# Mutations in a minibinder against a Streptacidiphilus DUF317 protein

The target was a DUF317 domain-containing protein from Streptacidiphilus, or possibly one domain of it.

Target sequence: MLTDHEATAVLDLITRRGWAVVATPDGNVHGTSPDGRIYLAWLPEDPSAWSRGIIWDLHVRPEHGPGWRQEFGPDTPSTAVAAFLAALLAPVA

Starting binder sequence: MSLNIKKLKEEDRLLLEEGLEELKELVDPELAEYIFDLAFRIVEEGESESIISVRRFRNILIGIVQQRIEEGKPADPEEIKEQFIKIYRAMQ

Here is the predicted structure of the unmutated complex.
Amino acid sequence: MLTDHEATAVLDLITRRGWAVVATPDGNVHGTSPDGRIYLAWLPEDPSAWSRGIIWDLHVRPEHGPGWRQEFGPDTPSTAVAAFLAALLAPVA
Amino acid sequence: MSLNIKKLKEEDRLLLEEGLEELKELVDPELAEYIFDLAFRIVEEGESESIISVRRFRNILIGIVQQRIEEGKPADPEEIKEQFIKIYRAMQ
Repeated sequence: MLTDHEATAVLDLITRRGWAVVATPDGNVHGTSPDGRIYLAWLPEDPSAWSRGIIWDLHVRPEHGPGWRQEFGPDTPSTAVAAFLAALLAPVA
Repeated sequence: MSLNIKKLKEEDRLLLEEGLEELKELVDPELAEYIFDLAFRIVEEGESESIISVRRFRNILIGIVQQRIEEGKPADPEEIKEQFIKIYRAMQ
């Protein structure tokens, strides 16, 4: 089983994109996109997230269409989460 | 203004009290109470379907204050409120 103990790929991505990033005392991280439409949490230390098998919690409020959520568990490589997010943030030609 | 903890479950009330005590270790206790109350009012004034747990509420608020202190910024209540509002709205 592949596990990823670090969020570096994802956190570097959102930092380079100018997101507001807040690390909390429990060891979790919360990011908000500059336009306020995307929220991303990394939750290695959230008991309710762990009970549901989740370490990443993504909320998206697109300019057009309904909001949606995507969750990832601890077995998802952080590079895969970063690729998902990069695709989401890519400009549409 | 104080939090209306009478309407919360006991475990939520304890979580809020623990968070406030932690915040009082970071800033002046009266300022900690004021900041906590401002942020809680944002959540209270939201709709009943607000999507923030008590645990996330307290920890995000503490994280904002810690980050500001680490950056050498004042623990200004209005600026902290603005940061909290941005995160809270993005979660909706």

All structures and all changes in binding described here were predicted by computation, and none was checked experimentally.

## p.Arg55Met and p.Met91Leu

The first round mutated binder Arg55, which rested on target Pro47 from helix 3, and binder Met91 in helix 4, which lay against target Tyr39 and hydrogen-bonded through its backbone to target His59. Predicted affinity was much lower than for the starting design, which remained the current lead. Met55 found no lasting partner, while Leu91 contacted both target residues without the hydrogen bond. Binder Arg56 also lost its salt bridge to target Asp46, and binder Lys86 left target Thr32. Either mutation could have been responsible.

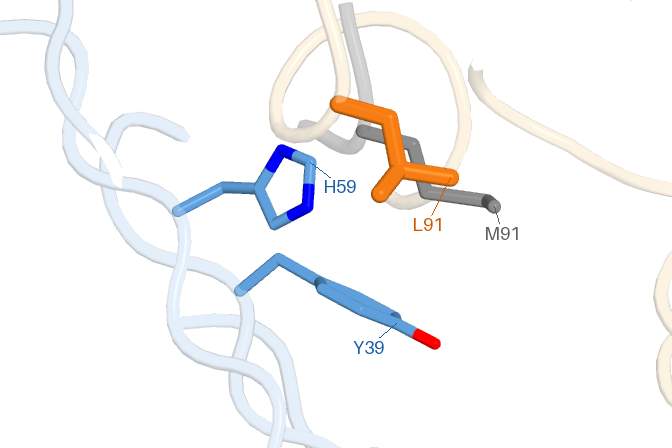
Binder p.Met91Leu beside target Tyr39 and His59, with the old side chain gray, the new one orange and target residues blue. The close-ups each come from a single predicted structure, whose polar contacts are dashed; the text goes by what most predictions agree on, which may be fewer bonds.

## p.Ile5Pro and p.Arg56Gln

Binder Ile5 sat in a loop without steady target contact. Binder Arg56, in helix 3, lay against target His30, hydrogen-bonded to target Tyr39 and formed salt bridges with target Asp46 and Asp57. The predicted effect was positive, and the variant became the current lead. Pro5 made no steady contact, Gln56 only grazed target Asp46, and binder Ile87 lost touch with target Tyr39. These contacts did not explain the gain, although the arginine's salt bridges were evidently dispensable.

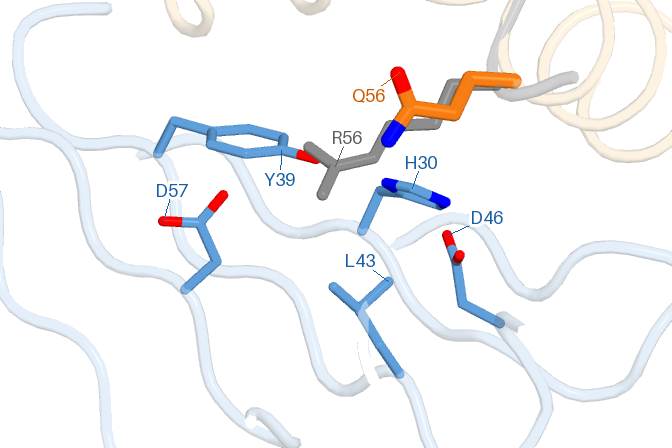
Binder p.Arg56Gln with target His30, Tyr39, Leu43, Asp46 and Asp57.

## p.Ile51Asn

This mutation replaced a binder loop isoleucine that brushed target His59 and Arg69. Predicted affinity rose, and Asn51 was carried forward. It touched the same residues just as lightly, but binder Gln56 gained a hydrogen bond to target Asp46. An amide may suit this polar edge better than a hydrocarbon, and may have helped the nearby helix settle.

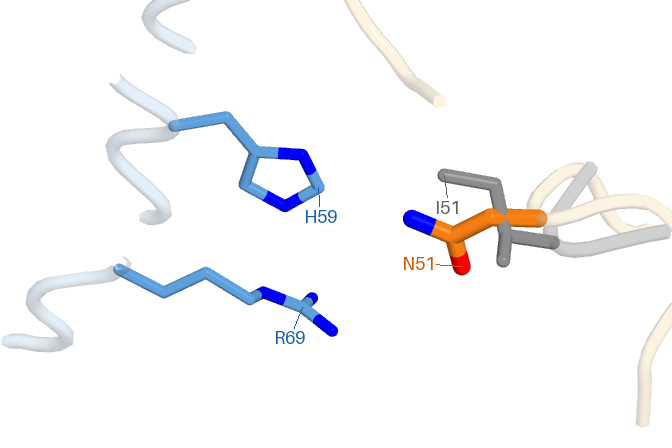
Binder p.Ile51Asn near target His59 and Arg69.

## p.Glu22Ile and p.Gly63Pro

Binder Glu22, in helix 1, skimmed target Pro25, while binder Gly63, in helix 3, lay lightly against target Val22 through Pro25. The predicted effect was strongly negative, and both mutations were dropped. The binder could no longer be placed with confidence. Proline adds bulk and interrupts helical hydrogen bonding, making it the likelier cause, though it was not tested alone.

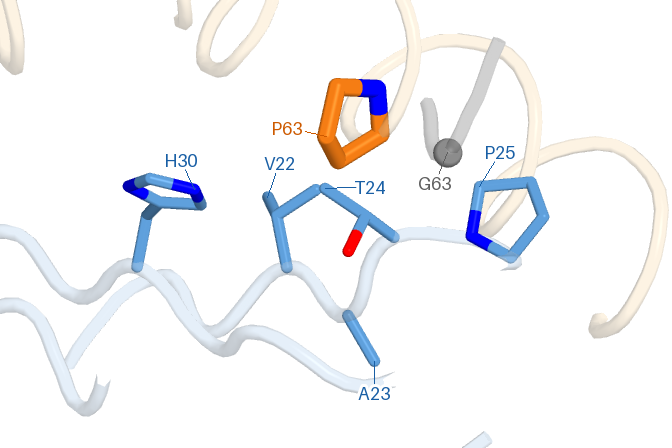
Binder p.Gly63Pro beside target Val22 through Pro25 and His30.

## p.Met1Ser, p.Glu49Pro and p.Ser53Thr

Of these binder loop residues, Met1 grazed target Ser48, whereas Glu49 and Ser53 had no lasting partner. The triple mutant had higher predicted affinity and became the current lead. Thr53 now brushed target Ser48, and neither Ser1 nor Pro49 made steady contact. Proline may have stiffened its loop, but the gain could not be assigned to any one mutation.

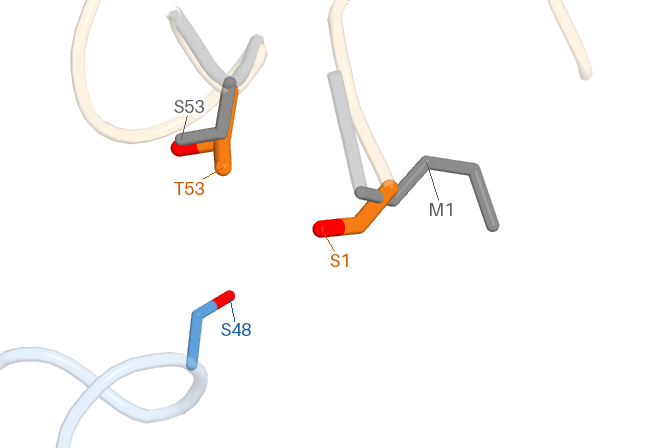
Binder p.Met1Ser and p.Ser53Thr with target Ser48.

## p.Ile60Thr

Binder Ile60, in helix 3, lay against target His30. With threonine there, predicted affinity fell sharply, and the current lead was kept. No reliable binding arrangement emerged. Threonine is branched like isoleucine but smaller and more polar, so the histidine ring probably needed a well-fitted hydrophobic partner.

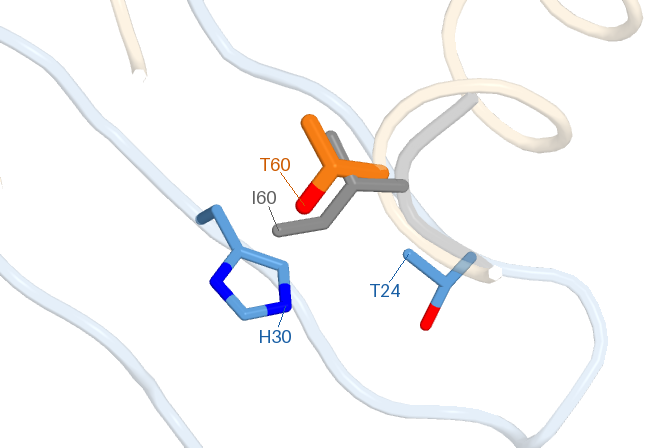
Binder p.Ile60Thr with target Thr24 and His30.

## p.Glu22Asp, p.Gln66Asn and p.Gln92Glu

Binder Glu22 and Gln66, the latter in helix 3, both grazed target Pro25. The binder's terminal Gln92 made backbone hydrogen bonds with target Arg61 and Arg69. The predicted effect was negative, and the variant was set aside. Asp22 lost its contact, Asn66 kept a faint one, and Glu92 only brushed the arginines despite its complementary charge. Binder Asn59 also stopped nestling against target Pro25 and Asp26. Loosening at either site may have contributed.

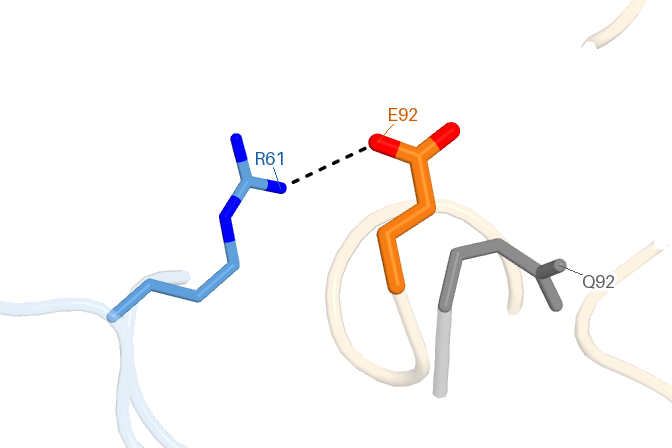
Binder p.Gln92Glu beside target Arg61.

## p.Gln67Asn and p.Arg89Ile

Binder Gln67, in helix 3, hydrogen-bonded to the backbone of target Val21, and binder Arg89, in helix 4, lightly touched target Arg61. Predicted affinity was lower, so neither mutation was retained. Asn67 preserved its bond and Ile89 gained a backbone hydrogen bond with target Arg61, but binder Asn59 left target Pro25 and binder Ala90 left target Thr32. A small shift of the helices may have outweighed the added bond.

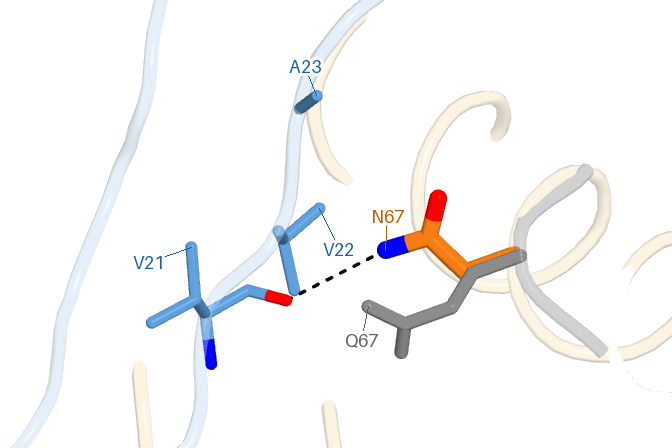
Binder p.Gln67Asn beside target Val21, Val22 and Ala23.

## p.Gly63Thr

This round changed only binder Gly63, which skimmed target Val22 through Pro25. The predicted effect was strongly negative, leaving the current lead in place. As with proline, the binder's position became uncertain. Both results suggested that helix 3 approached the target strand too closely to admit a bulkier residue, so glycine's faint contacts understated its importance.

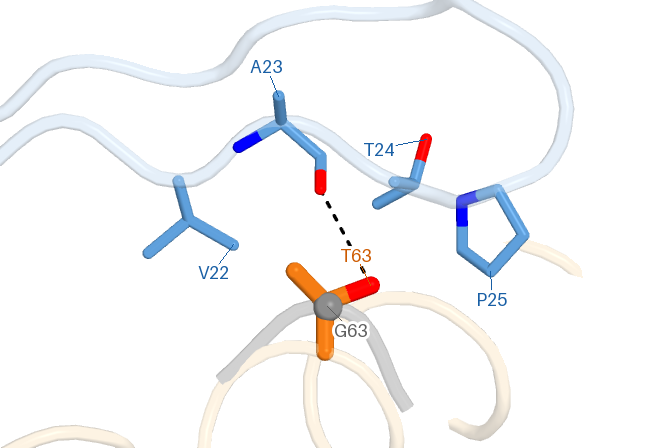
Binder p.Gly63Thr facing target Val22, Ala23, Thr24 and Pro25.

## p.Arg55Lys and p.Met91Glu

Binder Arg55 rested on target Pro47, and binder Met91 engaged target Tyr39 and His59. Mutating both gave much lower predicted affinity, and the pair was discarded. The complex had no dependable geometry. Lysine kept the positive charge but lacked arginine's flat guanidinium group, while glutamate replaced a nonpolar contact with a charge. Either change could have mattered.

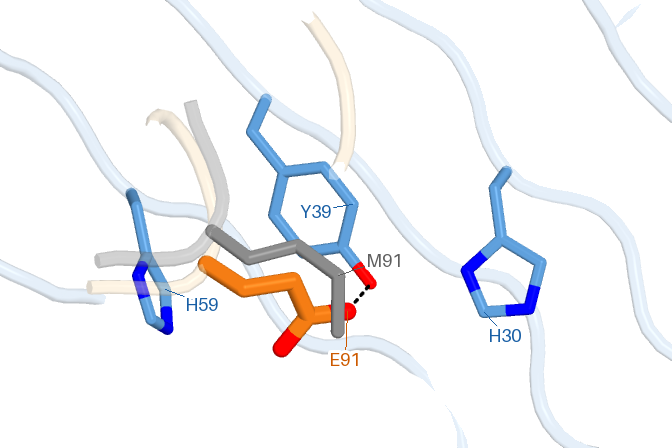
Binder p.Met91Glu with target His30, Tyr39 and His59.

## p.Ile60Lys, p.Gln66Asn and p.Ile87Asp

In the binder, Ile60 contacted target His30, Gln66 grazed target Pro25, and Ile87, in helix 4, lay against target Val22. The predicted effect was strongly negative, and the current lead stood. No convincing placement was found. Putting charges at two hydrophobic contacts was a plausible cause, since shielding a charge from water is costly.

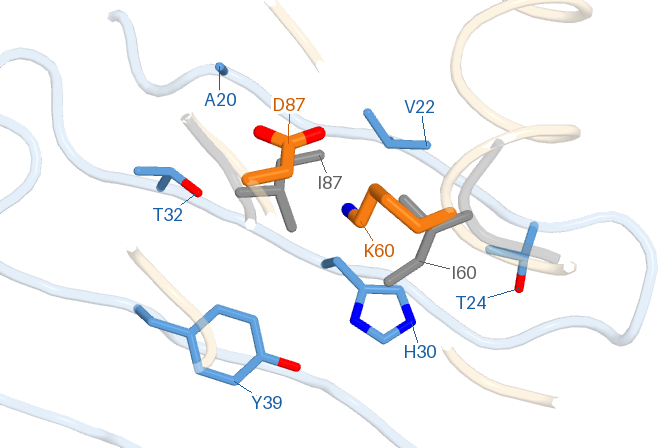
Binder p.Ile87Asp and p.Ile60Lys, laid onto the earlier design's pose, with target Val22, His30, Thr32 and Tyr39.

## p.Ile60Lys and p.Ala90Leu

Binder Ile60, the partner of target His30, was mutated alongside binder Ala90, which fitted against target Thr32 and Tyr39 from helix 4. Predicted affinity dropped steeply, and neither change was kept. The binder's orientation was unresolved. Leucine may have crowded the alanine's niche, although losing Ile60 could have sufficed.

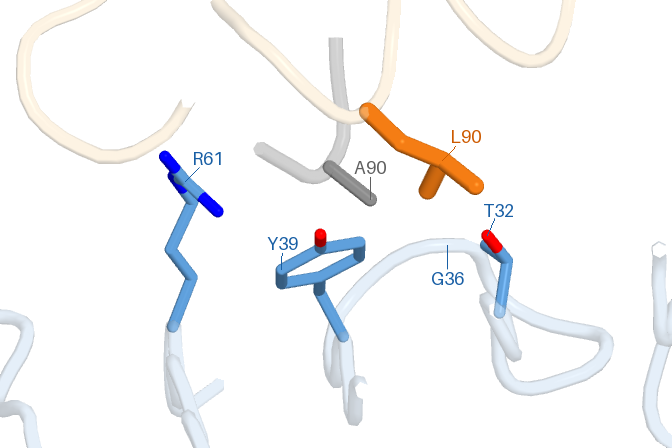
Binder p.Ala90Leu, laid onto the earlier design's pose, with target Thr32, Gly36, Tyr39 and Arg61.

## p.Asn51Gln, p.Ile60Tyr and p.Ala90Val

All three binder residues were enlarged: Asn51 near target His59 and Arg69, Ile60 against target His30, and Ala90 against target Thr32 and Tyr39. The variant had far lower predicted affinity and was dropped. Its contacts could not be assigned reliably. Tyrosine or valine may have overfilled a close-fitting site, suggesting that shape mattered as well as hydrophobicity.

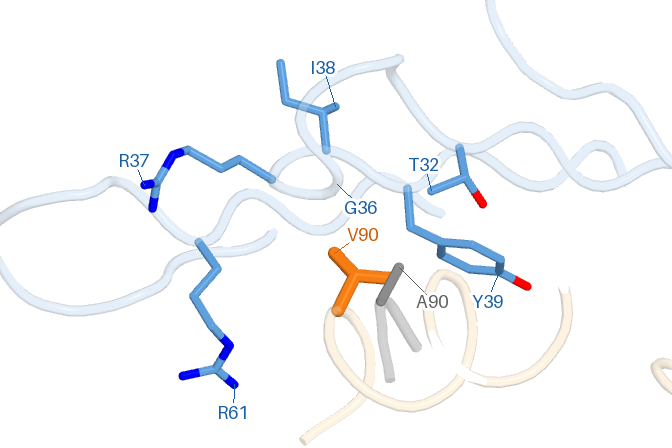
Binder p.Ala90Val with target Thr32, Gly36, Tyr39 and Arg61.

## p.Ile60Ala, p.Gln66Ile and p.Met91Tyr

Before mutation, binder Ile60 met target His30, binder Gln66 brushed target Pro25, and binder Met91 engaged target Tyr39 and His59. The predicted effect was again strongly negative, and the current lead was unchanged. No trustworthy complex was obtained. Alanine may have left a gap over the histidine, and a rigid tyrosine ring may not have fitted where flexible methionine did.

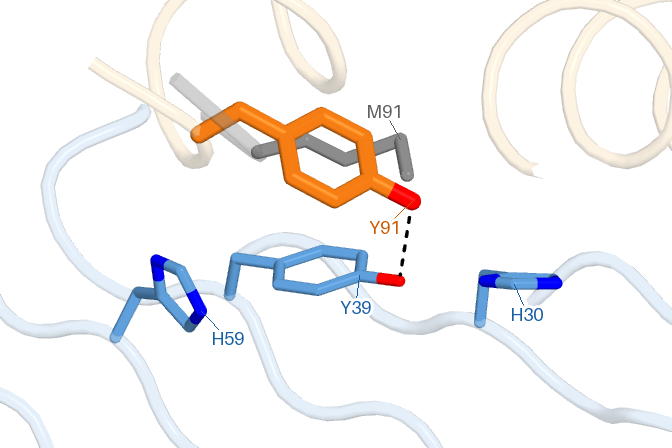
Binder p.Met91Tyr with target His30, Tyr39 and His59.

## p.Ile87Arg and p.Met91Leu

Both mutations fell in binder helix 4, where Ile87 contacted target Val22 and Met91 engaged target Tyr39 and His59. Predicted affinity was much lower, so both were discarded. The binding mode was uncertain. Like aspartate earlier, arginine was probably a poor partner for a nonpolar valine, but Leu91 had also appeared in a poorly performing variant.

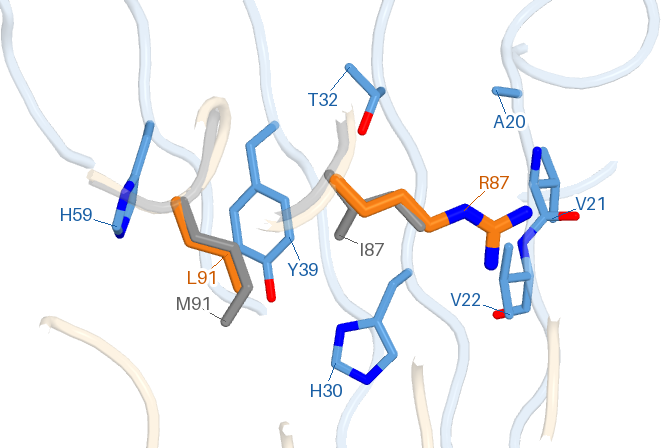
Binder p.Met91Leu and p.Ile87Arg, laid onto the earlier design's pose, with target Val22, His30, Tyr39 and His59.

## p.Arg55Met, p.Ile64Leu and p.Ala90Arg

Binder Arg55 rested on target Pro47, binder Ile64 met target Val22 from helix 3, and binder Ala90 adjoined target Thr32 and Tyr39. The predicted effect was strongly negative, and none was carried forward. The binder could not be positioned reliably. Arg90 may have been too large, and the conservative p.Ile64Leu could not be judged separately.

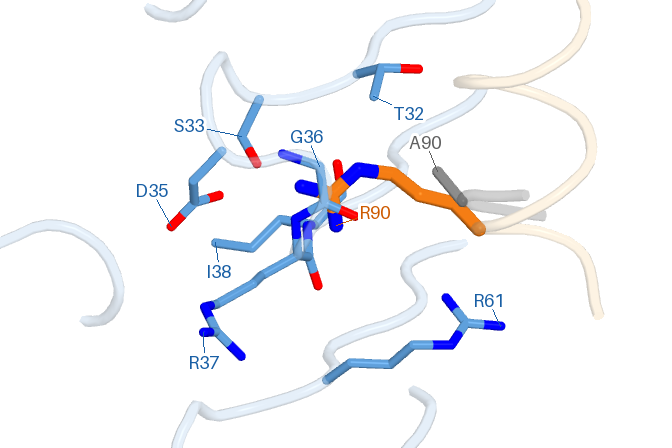
Binder p.Ala90Arg, laid onto the earlier design's pose, with target Thr32, Asp35, Gly36 and Arg61.

## p.Gln66Glu and p.Ala90Asp

Acidic residues replaced binder Gln66, at the edge of target Pro25, and binder Ala90, against target Thr32 and Tyr39. Predicted affinity fell far below that of the current lead, which was retained. No well-defined complex resulted. Every replacement of Ala90 had added bulk and accompanied a large predicted loss, consistent with a tight niche, although none was tested alone.

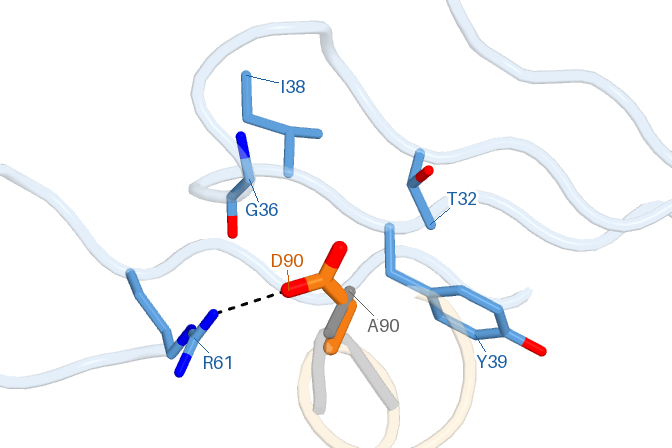
Binder p.Ala90Asp with target Thr32, Gly36, Tyr39 and Arg61.

## p.Ile62Leu, p.Gln66Met and p.Gln92Ile

In binder helix 3, Ile62 lay against target Pro25 and Gln66 grazed it, while binder Gln92 formed backbone hydrogen bonds with target Arg61 and Arg69. The predicted effect was negative, and the variant was not adopted. Leu62 and Met66 both sat against target Pro25, but binder Asn59 no longer did, and Ile92 bonded only to target Arg61. The added nonpolar contact apparently did not compensate for these losses.

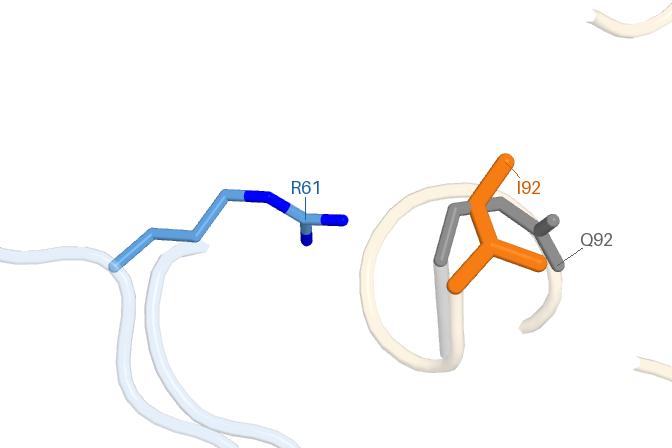
Binder p.Gln92Ile beside target Arg61.

## What the target wants from a binder

The best design carried p.Met1Ser, p.Ile5Pro, p.Glu49Pro, p.Ile51Asn, p.Ser53Thr and p.Arg56Gln. Its predicted affinity was much higher than that of the starting design, and its interface was modelled with confidence.

Final binder sequence: SSLNPKKLKEEDRLLLEEGLEELKELVDPELAEYIFDLAFRIVEEGESPSNITVRQFRNILIGIVQQRIEEGKPADPEEIKEQFIKIYRAMQ

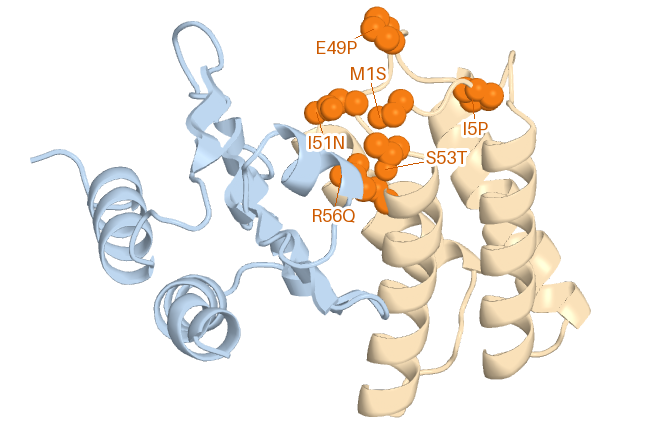
The final complex, with the target pale blue, the binder pale orange and side chains that differ from the start as orange spheres.

The predictions favored an interface carried by binder helices 3 and 4. Single mutations gave the clearest evidence, supporting a hydrophobic isoleucine at binder position 60 against target His30, glycine at 63 beside target Val22 through Pro25, and a polar asparagine at loop position 51.

Combined mutations argued less directly for nonpolar binder residues elsewhere: Ile62 on target Pro25, Ile64 and Ile87 on target Val22, a small Ala90 against target Thr32 and Tyr39, and a flexible Met91 on target Tyr39. Around these, the favored design kept binder Arg55 on target Pro47 and formed hydrogen bonds from binder Gln56 to target Asp46, binder Asn59 to target Asp26, binder Gln67 to the target Val21 backbone, and binder Gln92 to target Arg61 and Arg69.

The predictions disfavored bulk at binder positions 63 and 90, replacement of Ile60, charges at 87 and 91, and changes that drew Asn59 away from target Pro25. They favored leaving the close-fitting core intact and varying the loops and polar rim.